User: The target site holds a single tryptophan, and I want to learn what a nanobody should set against it and its neighbors. These are the two chains, numbered from 1.
Target, 6-carboxy-5,6,7,8-tetrahydropterin synthase from an Acidobacteriota bacterium: MRFTICSSFLATHRIRIDVDGTLEPMHAHNWRIGAFLTVPENNMGAVSEAEAFLSEWVSRYDGNCLNDVAPFDAINPTAEEVARALADEITDSVPKATVECIEVGEAAGFSAIYWPEAK
Starting nanobody: QVQLQESGGGLVQAGGSLRLSCAASGSSISGYVAGWYRQAPGKQRELVAHSFPGGRTTYADSVKGRFTISRDNAKNTVYLQMNSLKPEDTAVYYCNAERPHVFRPSEDYWGQGTQVTVSS

A model of the two together, with the target as the first chain:
């Protein structure tokens, strides 16, 4: 069964510039999350777990600076890396759900889509 | 905008093979879910195979082990290798490219179709 869950949060971030490690100025965004998932048929418990996980996950970052909260204290918090991190954490924490892709929007009209790699 | 054109359909004997091609133009196919669908007369269009960005593939149960979807991003082309063909594989085959979005309209493009006829 395929389904989509959505959430959002307000957070700031700074991006490390690859050339010399200089940080960009702090930016605030309304981060928008779309998760495209599949679960086994008739497993409404797995849908509820995925929804609960996403709600808890976004609560870690809401009202915070991403650079101060794991894993983005070590990983450059771009939209692509936020999408990848969420995909990995859903895979680990909600094993009955399969991630098809994650869409993350940090600015009006722009989003990144992360497609998990084949194993 | 993505435009899709199928080719490689035709008449083949049961047990034979065909390779369908889907040439994409207008944009690169690399960011899209590429798909093959088929529609037999009097039936609804059904999924045959998907190729996802990142390399994952999926197949309908009726074609697993016989059909292989692939893509060549350099040629902007998607393929369906069809082996061990059966009369029940007779249909019009359609190429599809899709990209889902939550925060904007999803993108969904279709080719015109190519006929595959498998004789007994």
């Amino acid at each position: 069964m395929r389904f989509t869950i959505c959430s959002s949060f307000l957070a700031t971030h700074r991006i490390r510039i690859d050339v010399d490690g200089t940080l960009e100025p702090m930016h605030a965004h309304n981060w928008r999350i779309g998760a495209f998932l599949t679960v086994p048929e008739n497993n409404m418990g797995a849908v509820s777990e995925a929804e609960a996980f996403l709600s808890e996950w976004v609560s870690r970052y809401d009202g915070n600076c991403l650079n101060d909260v794991a894993p983005f204290d070590a990983i450059n918090p771009t939209a692509e890396e936020v999408a990848r991190a969420l995909a990995d954490e859903i895979t680990d924490s909600v094993p009955k759900a399969t991630v098809e892709c994650i869409e993350v929007g940090e600015a009006a009209g722009f989003s990144a889509i992360y497609w998990p790699e084949a194993k | 905008q993505v435009q899709l054109q199928e080719s490689g359909g035709g008449l083949v004997q049961a047990g034979g093979s065909l390779r369908l091609s889907c040439a994409a133009s207008g944009s690169s196919i690399s960011g899209y879910v590429a798909g093959w669908y088929r529609q037999a007369p009097g039936k609804q269009r059904e999924l045959v195979a998907h190729s996802f960005p990142g390399g994952r593939t999926t197949y309908a149960d009726s074609v697993k082990g016989r059909f292989t979807i692939s893509r060549d991003n350099a040629k902007n082309t998607v393929y369906l290798q069809m082996n061990s063909l059966k009369p029940e594989d007779t249909a019009v085959y359609y190429c599809n490219a899709e990209r889902p979005h939550v925060f904007r309209p999803s993108e969904d493009y279709w080719g015109q179709g190519t006929q595959v006829t498998v004789s007994s």
What touches what at the outset?

Expert: The tryptophan is target W115. Binder V33 in CDR1, F52 and P53 in CDR2 and P100 in CDR3 all pack against it. Beside it, the backbone of binder G54 hydrogen-bonds with target A118. The rest of CDR3 runs along a second patch, where V102 lies on target C6 and F36, and F103 on target R32, I33 and E103. The structures here are modelled, and the binding outcomes are computer estimates drawn from predicted interfaces; none of it has been measured.

User: Start with R99L. What does R99 do before the substitution?

Expert: R99 is in CDR3 and packs on target I113, a nonpolar residue. In this step the substitution is predicted to improve binding, so R99L becomes the incumbent. L99 rests on the same I113. A plausible reason is that a nonpolar side chain suits isoleucine better than a charged one does.

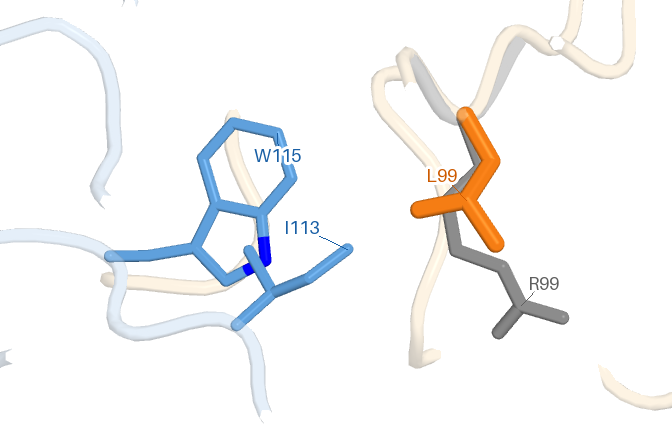
Close-up of R99L near target I113 and W115, with the old side chain in gray, the new one in orange and the target's residues in blue. In every panel, a dashed line is a polar contact in that particular model; the text follows the consensus of the predictions, so the two can differ.

User: Next, F103L. It keeps the position nonpolar but gives up the aromatic ring.

Expert: In the incumbent, F103 in CDR3 packs on target R32, I33, G34 and E103. With leucine there, predicted affinity falls, and the incumbent stays. L103 still reaches R32 and E103, adds V104 and gains a backbone hydrogen bond to E103, but it no longer packs on I33 or G34. The smaller, non-aromatic side chain probably fills this patch less well.

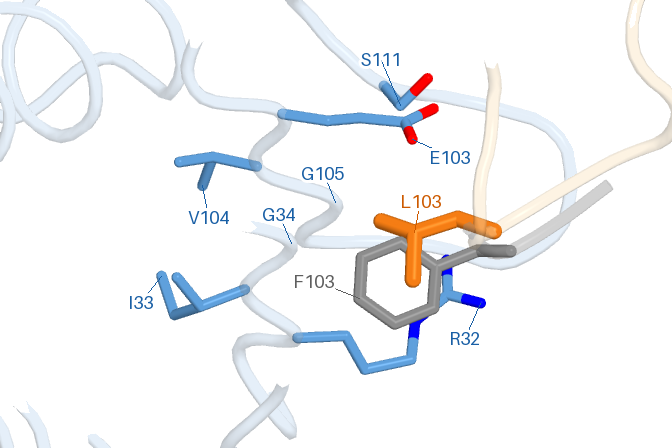
Close-up of F103L with target residues R32, I33, G34, E103, V104, G105 and S111.

User: What about two substitutions in CDR3 together, E98T/R104E?

Expert: E98 forms a salt bridge with target R2, while R104 only grazes target G109 and S111. The pair is predicted to impair binding, and the incumbent is kept. T98 has no lasting contact with the target, and E104 makes only slight ones, with R32 and G109. Binder F52 also stops packing on target E100. Losing the charge pair with R2 may contribute, but this step cannot divide the blame between the two substitutions.

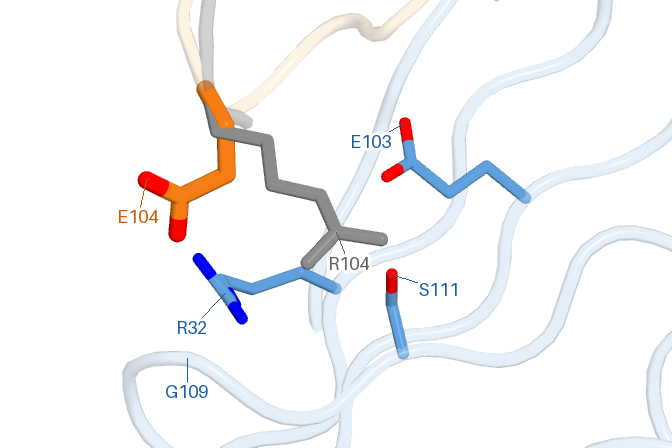
Close-up of R104E with target residues R32, E103, G109 and S111.

User: Then take E98 by itself and reverse its charge: E98K.

Expert: The salt bridge from E98 to target R2 is again what is at stake. Predicted affinity hardly moves, and the incumbent remains in place. K98 finds no steady partner on the target, as expected when a positive side chain faces an arginine. So the modelled salt bridge can go without a clear predicted cost, and the contacts don't show what makes up for it.

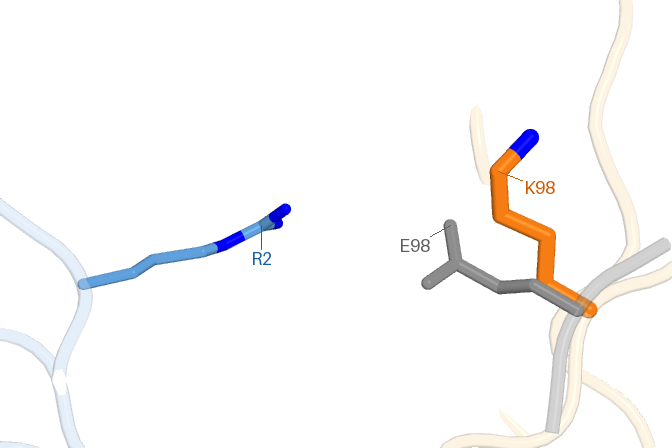
Close-up of E98K with target residue R2.

User: P100 is one of the residues against the tryptophan. How does P100L do?

Expert: P100, in CDR3, packs on target F36 and W115. The step brings a predicted loss, so the incumbent is unchanged. L100 packs on the same two residues, so the difference shows up next door: binder H101 loses its hydrogen bond to target E103, and V102 no longer packs on C6. One inference is that proline's rigidity helps hold this stretch of the loop in place.

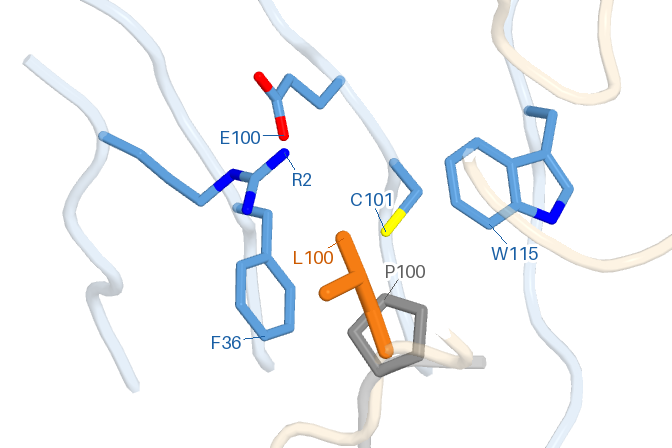
Close-up of P100L with target residues R2, F36, E100, C101 and W115.

User: Now make that stretch more polar, with L99H/P100S.

Expert: L99, carried in the incumbent, packs on target I113, and P100 on F36 and W115. Here the predicted loss is large, and the incumbent stands. H99 has only a faint contact with I113, S100 has a similarly faint one with F36, and the contact with W115 is gone. In CDR2, R56 also loses its hydrogen bonds to the backbone of target E100 and P116. Polar side chains are probably a poor match for these nonpolar neighbors, though the two substitutions can't be told apart.

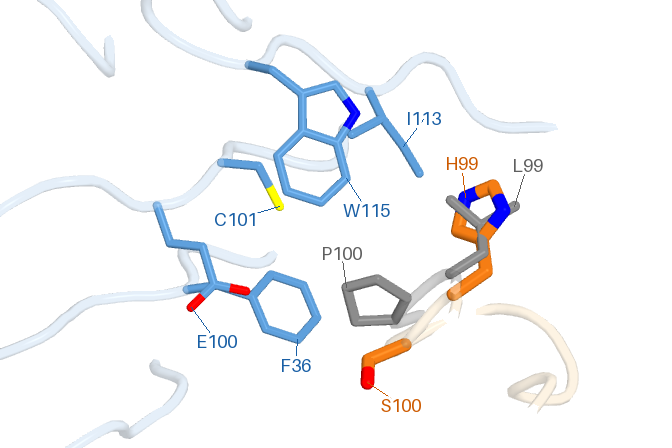
Close-up of L99H and P100S with target residues F36, E100, C101, I113 and W115.

User: Back to F103, this time with a ring that is polar: F103H.

Expert: F103 is still packing on target R32, I33, G34 and E103. Histidine is predicted to impair binding severely, and the incumbent holds. The model gives no trustworthy placement for H103, so no new contacts can be read. Histidine is aromatic but smaller and more polar than phenylalanine, which may be why it doesn't substitute well here.

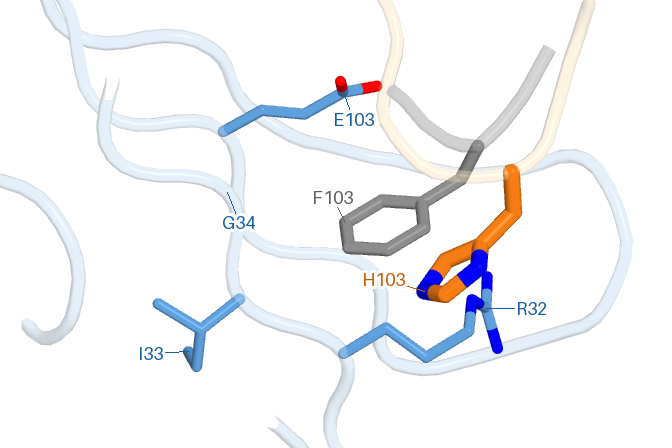
Close-up of F103H with target residues R32, I33, G34 and E103.

User: Let's move to CDR2 with P53F/R56S.

Expert: P53 packs on target W115. R56 hydrogen-bonds to the backbone of target E100 and P116 and packs on P116, E117 and A118. Predicted affinity drops steeply with the pair, leaving the incumbent as it was. Neither F53 nor S56 is placed with confidence. Serine is much shorter than arginine and may not span the same contacts, but phenylalanine's bulk could matter as much, and the step doesn't separate them.

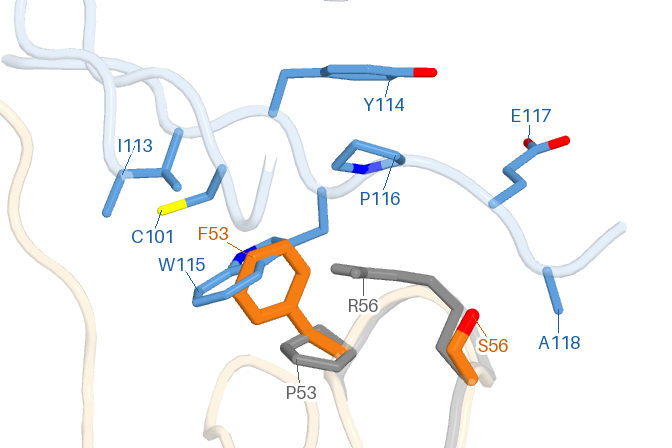
P53F and R56S laid onto the earlier design's pose, with target residues C101, I113, Y114, W115, P116, E117 and A118.

User: Return to E98 and try a nonpolar residue, E98L.

Expert: E98 has its salt bridge with target R2 in the incumbent. Leucine brings a predicted loss, and the incumbent is retained. L98 does little more than brush R2. A nonpolar side chain can't pair with arginine's charge, but lysine couldn't either and came out about even, so the lost salt bridge is not a full explanation.

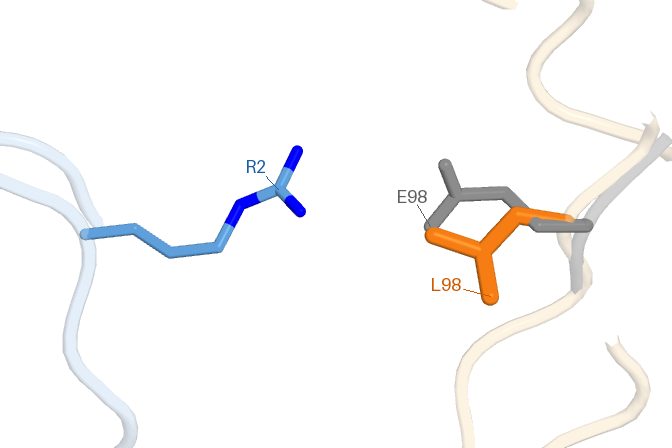
Close-up of E98L with target residue R2.

User: And R56 alone, cut back to nothing: R56G?

Expert: That removes the side chain that hydrogen-bonds to the backbone of target E100 and P116 and packs on P116, E117 and A118. The substitution is predicted to impair binding, so the incumbent carries on. G56 keeps only a slight contact with A118. Elsewhere binder H101 begins to pack on I113 and the backbone of F103 bonds to E103, which evidently doesn't compensate in the prediction. Glycine has no side chain to make R56's contacts, the likeliest reason for the loss.

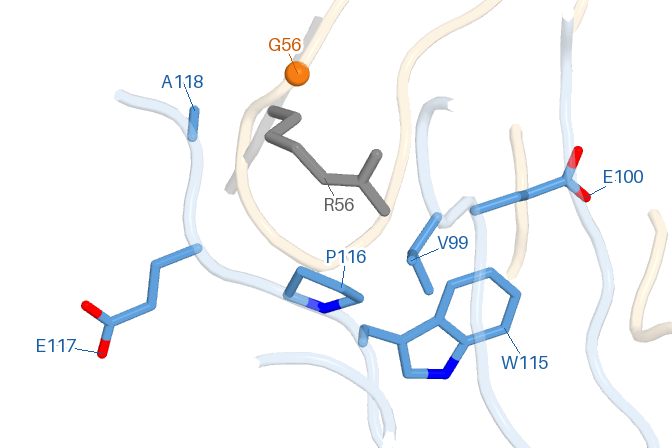
Close-up of R56G with target residues V99, E100, W115, P116, E117 and A118.

User: Next is a pair across two loops, T57I/H101S.

Expert: T57, in CDR2, has no steady contact with the target. H101, in CDR3, hydrogen-bonds to target E103 and packs on it. Together they give a predicted gain, and the design with both becomes the incumbent. I57 still touches nothing steadily, while S101 keeps the hydrogen bond to E103. Binder F103 now also packs on target V104, G105 and S111. The smaller serine may let F103 settle more fully, but the share owed to T57I is unknown.

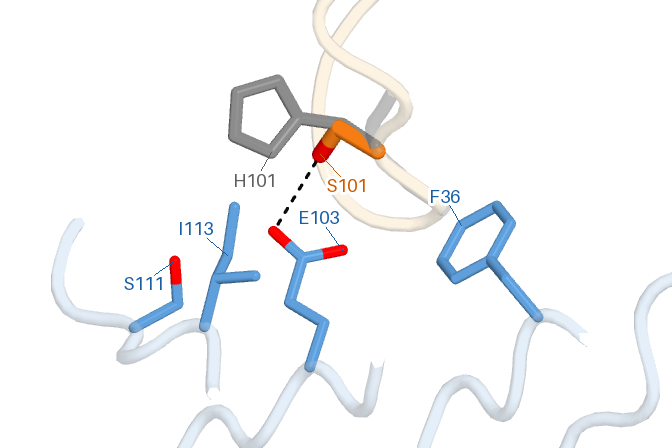
Close-up of H101S with target residues F36, E103, S111 and I113.

User: What if CDR2 offers its own acid and a tryptophan, H50E/G54W?

Expert: H50 barely meets target R2, and G54 makes its backbone hydrogen bond with target A118. The pair carries a large predicted loss, and the incumbent stays put. Yet the new contacts look good: E50 forms a salt bridge with R2, and W54 packs on W115 and E117 while keeping the bond to A118. Against that, E98 loses its own salt bridge with R2, and F103 stops packing on V104. These changes don't account for so large a drop; the bulk of W54 is one possible cause.

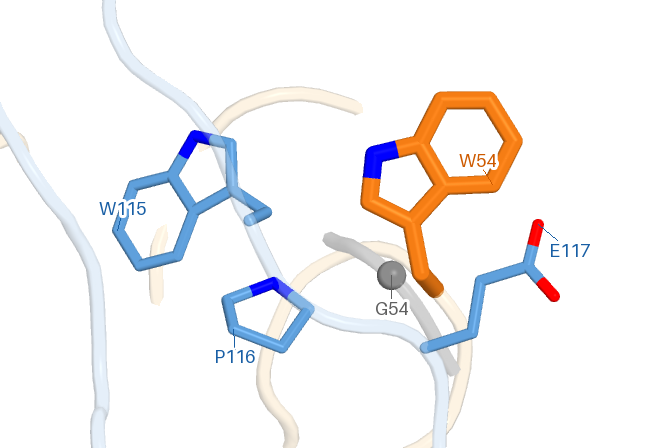
Close-up of G54W with target residues W115, P116 and E117.

User: R56 again, with a shorter polar residue: R56N.

Expert: In the present incumbent, R56 hydrogen-bonds to the backbone of target V99 and packs on A118. The prediction is essentially level, so the incumbent is not replaced. N56 packs on A118 too, and its hydrogen bond goes to the backbone of P116 instead. Asparagine is shorter and uncharged but still polar, which suggests that hydrogen bonding matters more here than the positive charge.

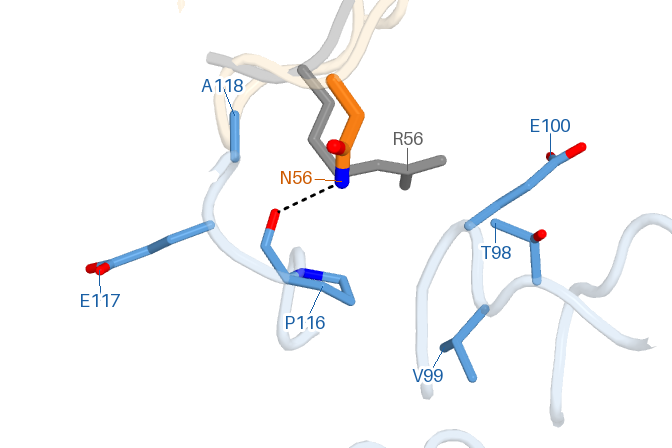
Close-up of R56N with target residues T98, V99, E100, P116, E117 and A118.

User: Now G54A/V102D, one small change and one drastic one.

Expert: G54 has the backbone bond with target A118. V102, in CDR3, packs on target C6, G34 and F36, and its backbone hydrogen-bonds to E103. Binding is predicted to suffer badly, and the incumbent remains. Neither new residue has a reliable modelled position. A charged aspartate is a poor match for V102's largely nonpolar surroundings, so it is the likelier culprit, but G54A was not tested alone.

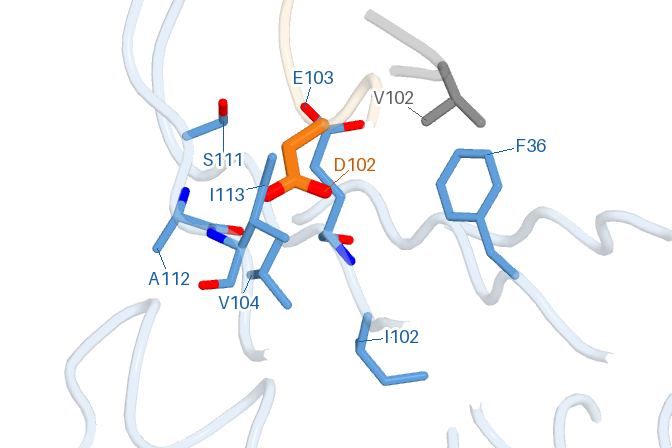
V102D laid onto the earlier design's pose, with target residues F36, I102, E103, V104, S111, A112 and I113.

User: Then CDR1, with V33I.

Expert: V33 packs on target W115. Predicted affinity rises, and V33I joins the incumbent. I33 packs on the same tryptophan, with no new partner. Isoleucine is slightly larger and just as nonpolar, so it may simply cover W115 better.

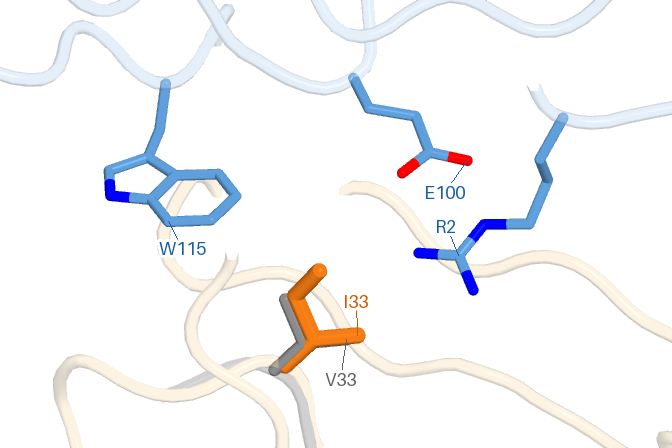
Close-up of V33I with target residues R2, E100 and W115.

User: And V102K/F103N, at the heart of CDR3?

Expert: V102 packs on target C6, G34 and F36 and bonds to E103 through its backbone, while F103 packs on R32, I33, E103, V104, G105 and S111. The outcome is a large predicted loss, with the incumbent untouched. Neither K102 nor N103 has a dependable placement. Two nonpolar side chains give way to a charged and a polar one, a likely mismatch with this patch, though their shares can't be separated.

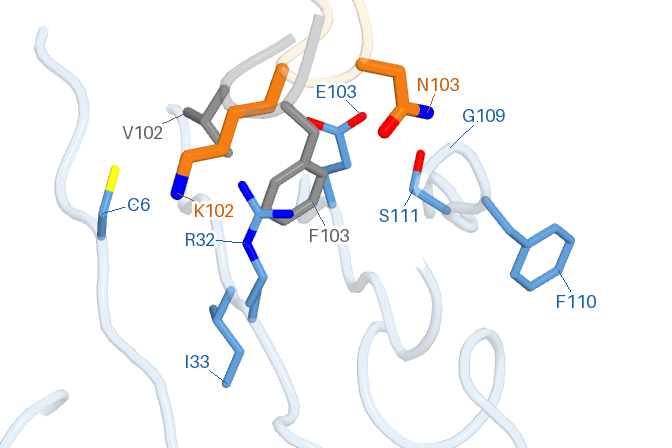
V102K and F103N laid onto the earlier design's pose, with target residues C6, R32, I33, E103, G109, F110 and S111.

User: Which design is best overall, then?

Expert: The incumbent after V33I, which carries V33I, T57I, R99L and H101S. Its predicted improvement over the starting nanobody is large, and its interface is modelled with confidence.
Best design: QVQLQESGGGLVQAGGSLRLSCAASGSSISGYIAGWYRQAPGKQRELVAHSFPGGRITYADSVKGRFTISRDNAKNTVYLQMNSLKPEDTAVYYCNAELPSVFRPSEDYWGQGTQVTVSS

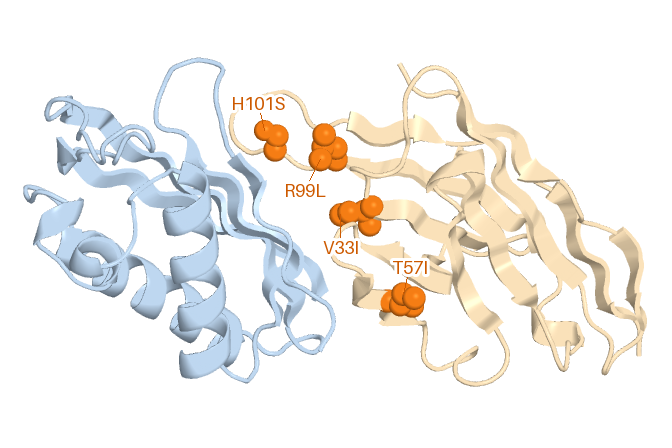
The whole complex of the best design, target in pale blue and binder in pale orange, with the side chains that differ from the start as orange spheres.

User: So what does this target want from a binder?

Expert: The predictions favor a nonpolar cover over target W115, from I33, F52, P53 and P100. At 33, isoleucine is favored over valine. At 100, proline is favored over leucine, and serine appeared only in a pair that fared much worse.

CDR3 carries the other half. Position 103 wants phenylalanine: leucine is predicted to be weaker, histidine much weaker, and asparagine failed alongside V102K. Position 102 seems to want a small nonpolar residue against C6, G34 and F36, since both charged replacements came with large predicted losses, each in a pair. At 99, leucine is favored over arginine beside I113. Serine at 101 keeps the hydrogen bond to E103, though its gain arrived together with T57I.

Around the edge, position 56 favors a side chain that can hydrogen-bond to the target's backbone; arginine and asparagine come out level, and glycine is worse. E98 pairs with R2, but lysine is predicted to do about as well and leucine worse, so that salt bridge is no firm rule. R104 pairs with target E103 in the best design, and an acid there is best avoided, although it was tried only with E98T. G54 is safest left alone, as both replacements were in pairs that did far worse. Above all, avoid putting charged or polar side chains where V102 and F103 meet the target.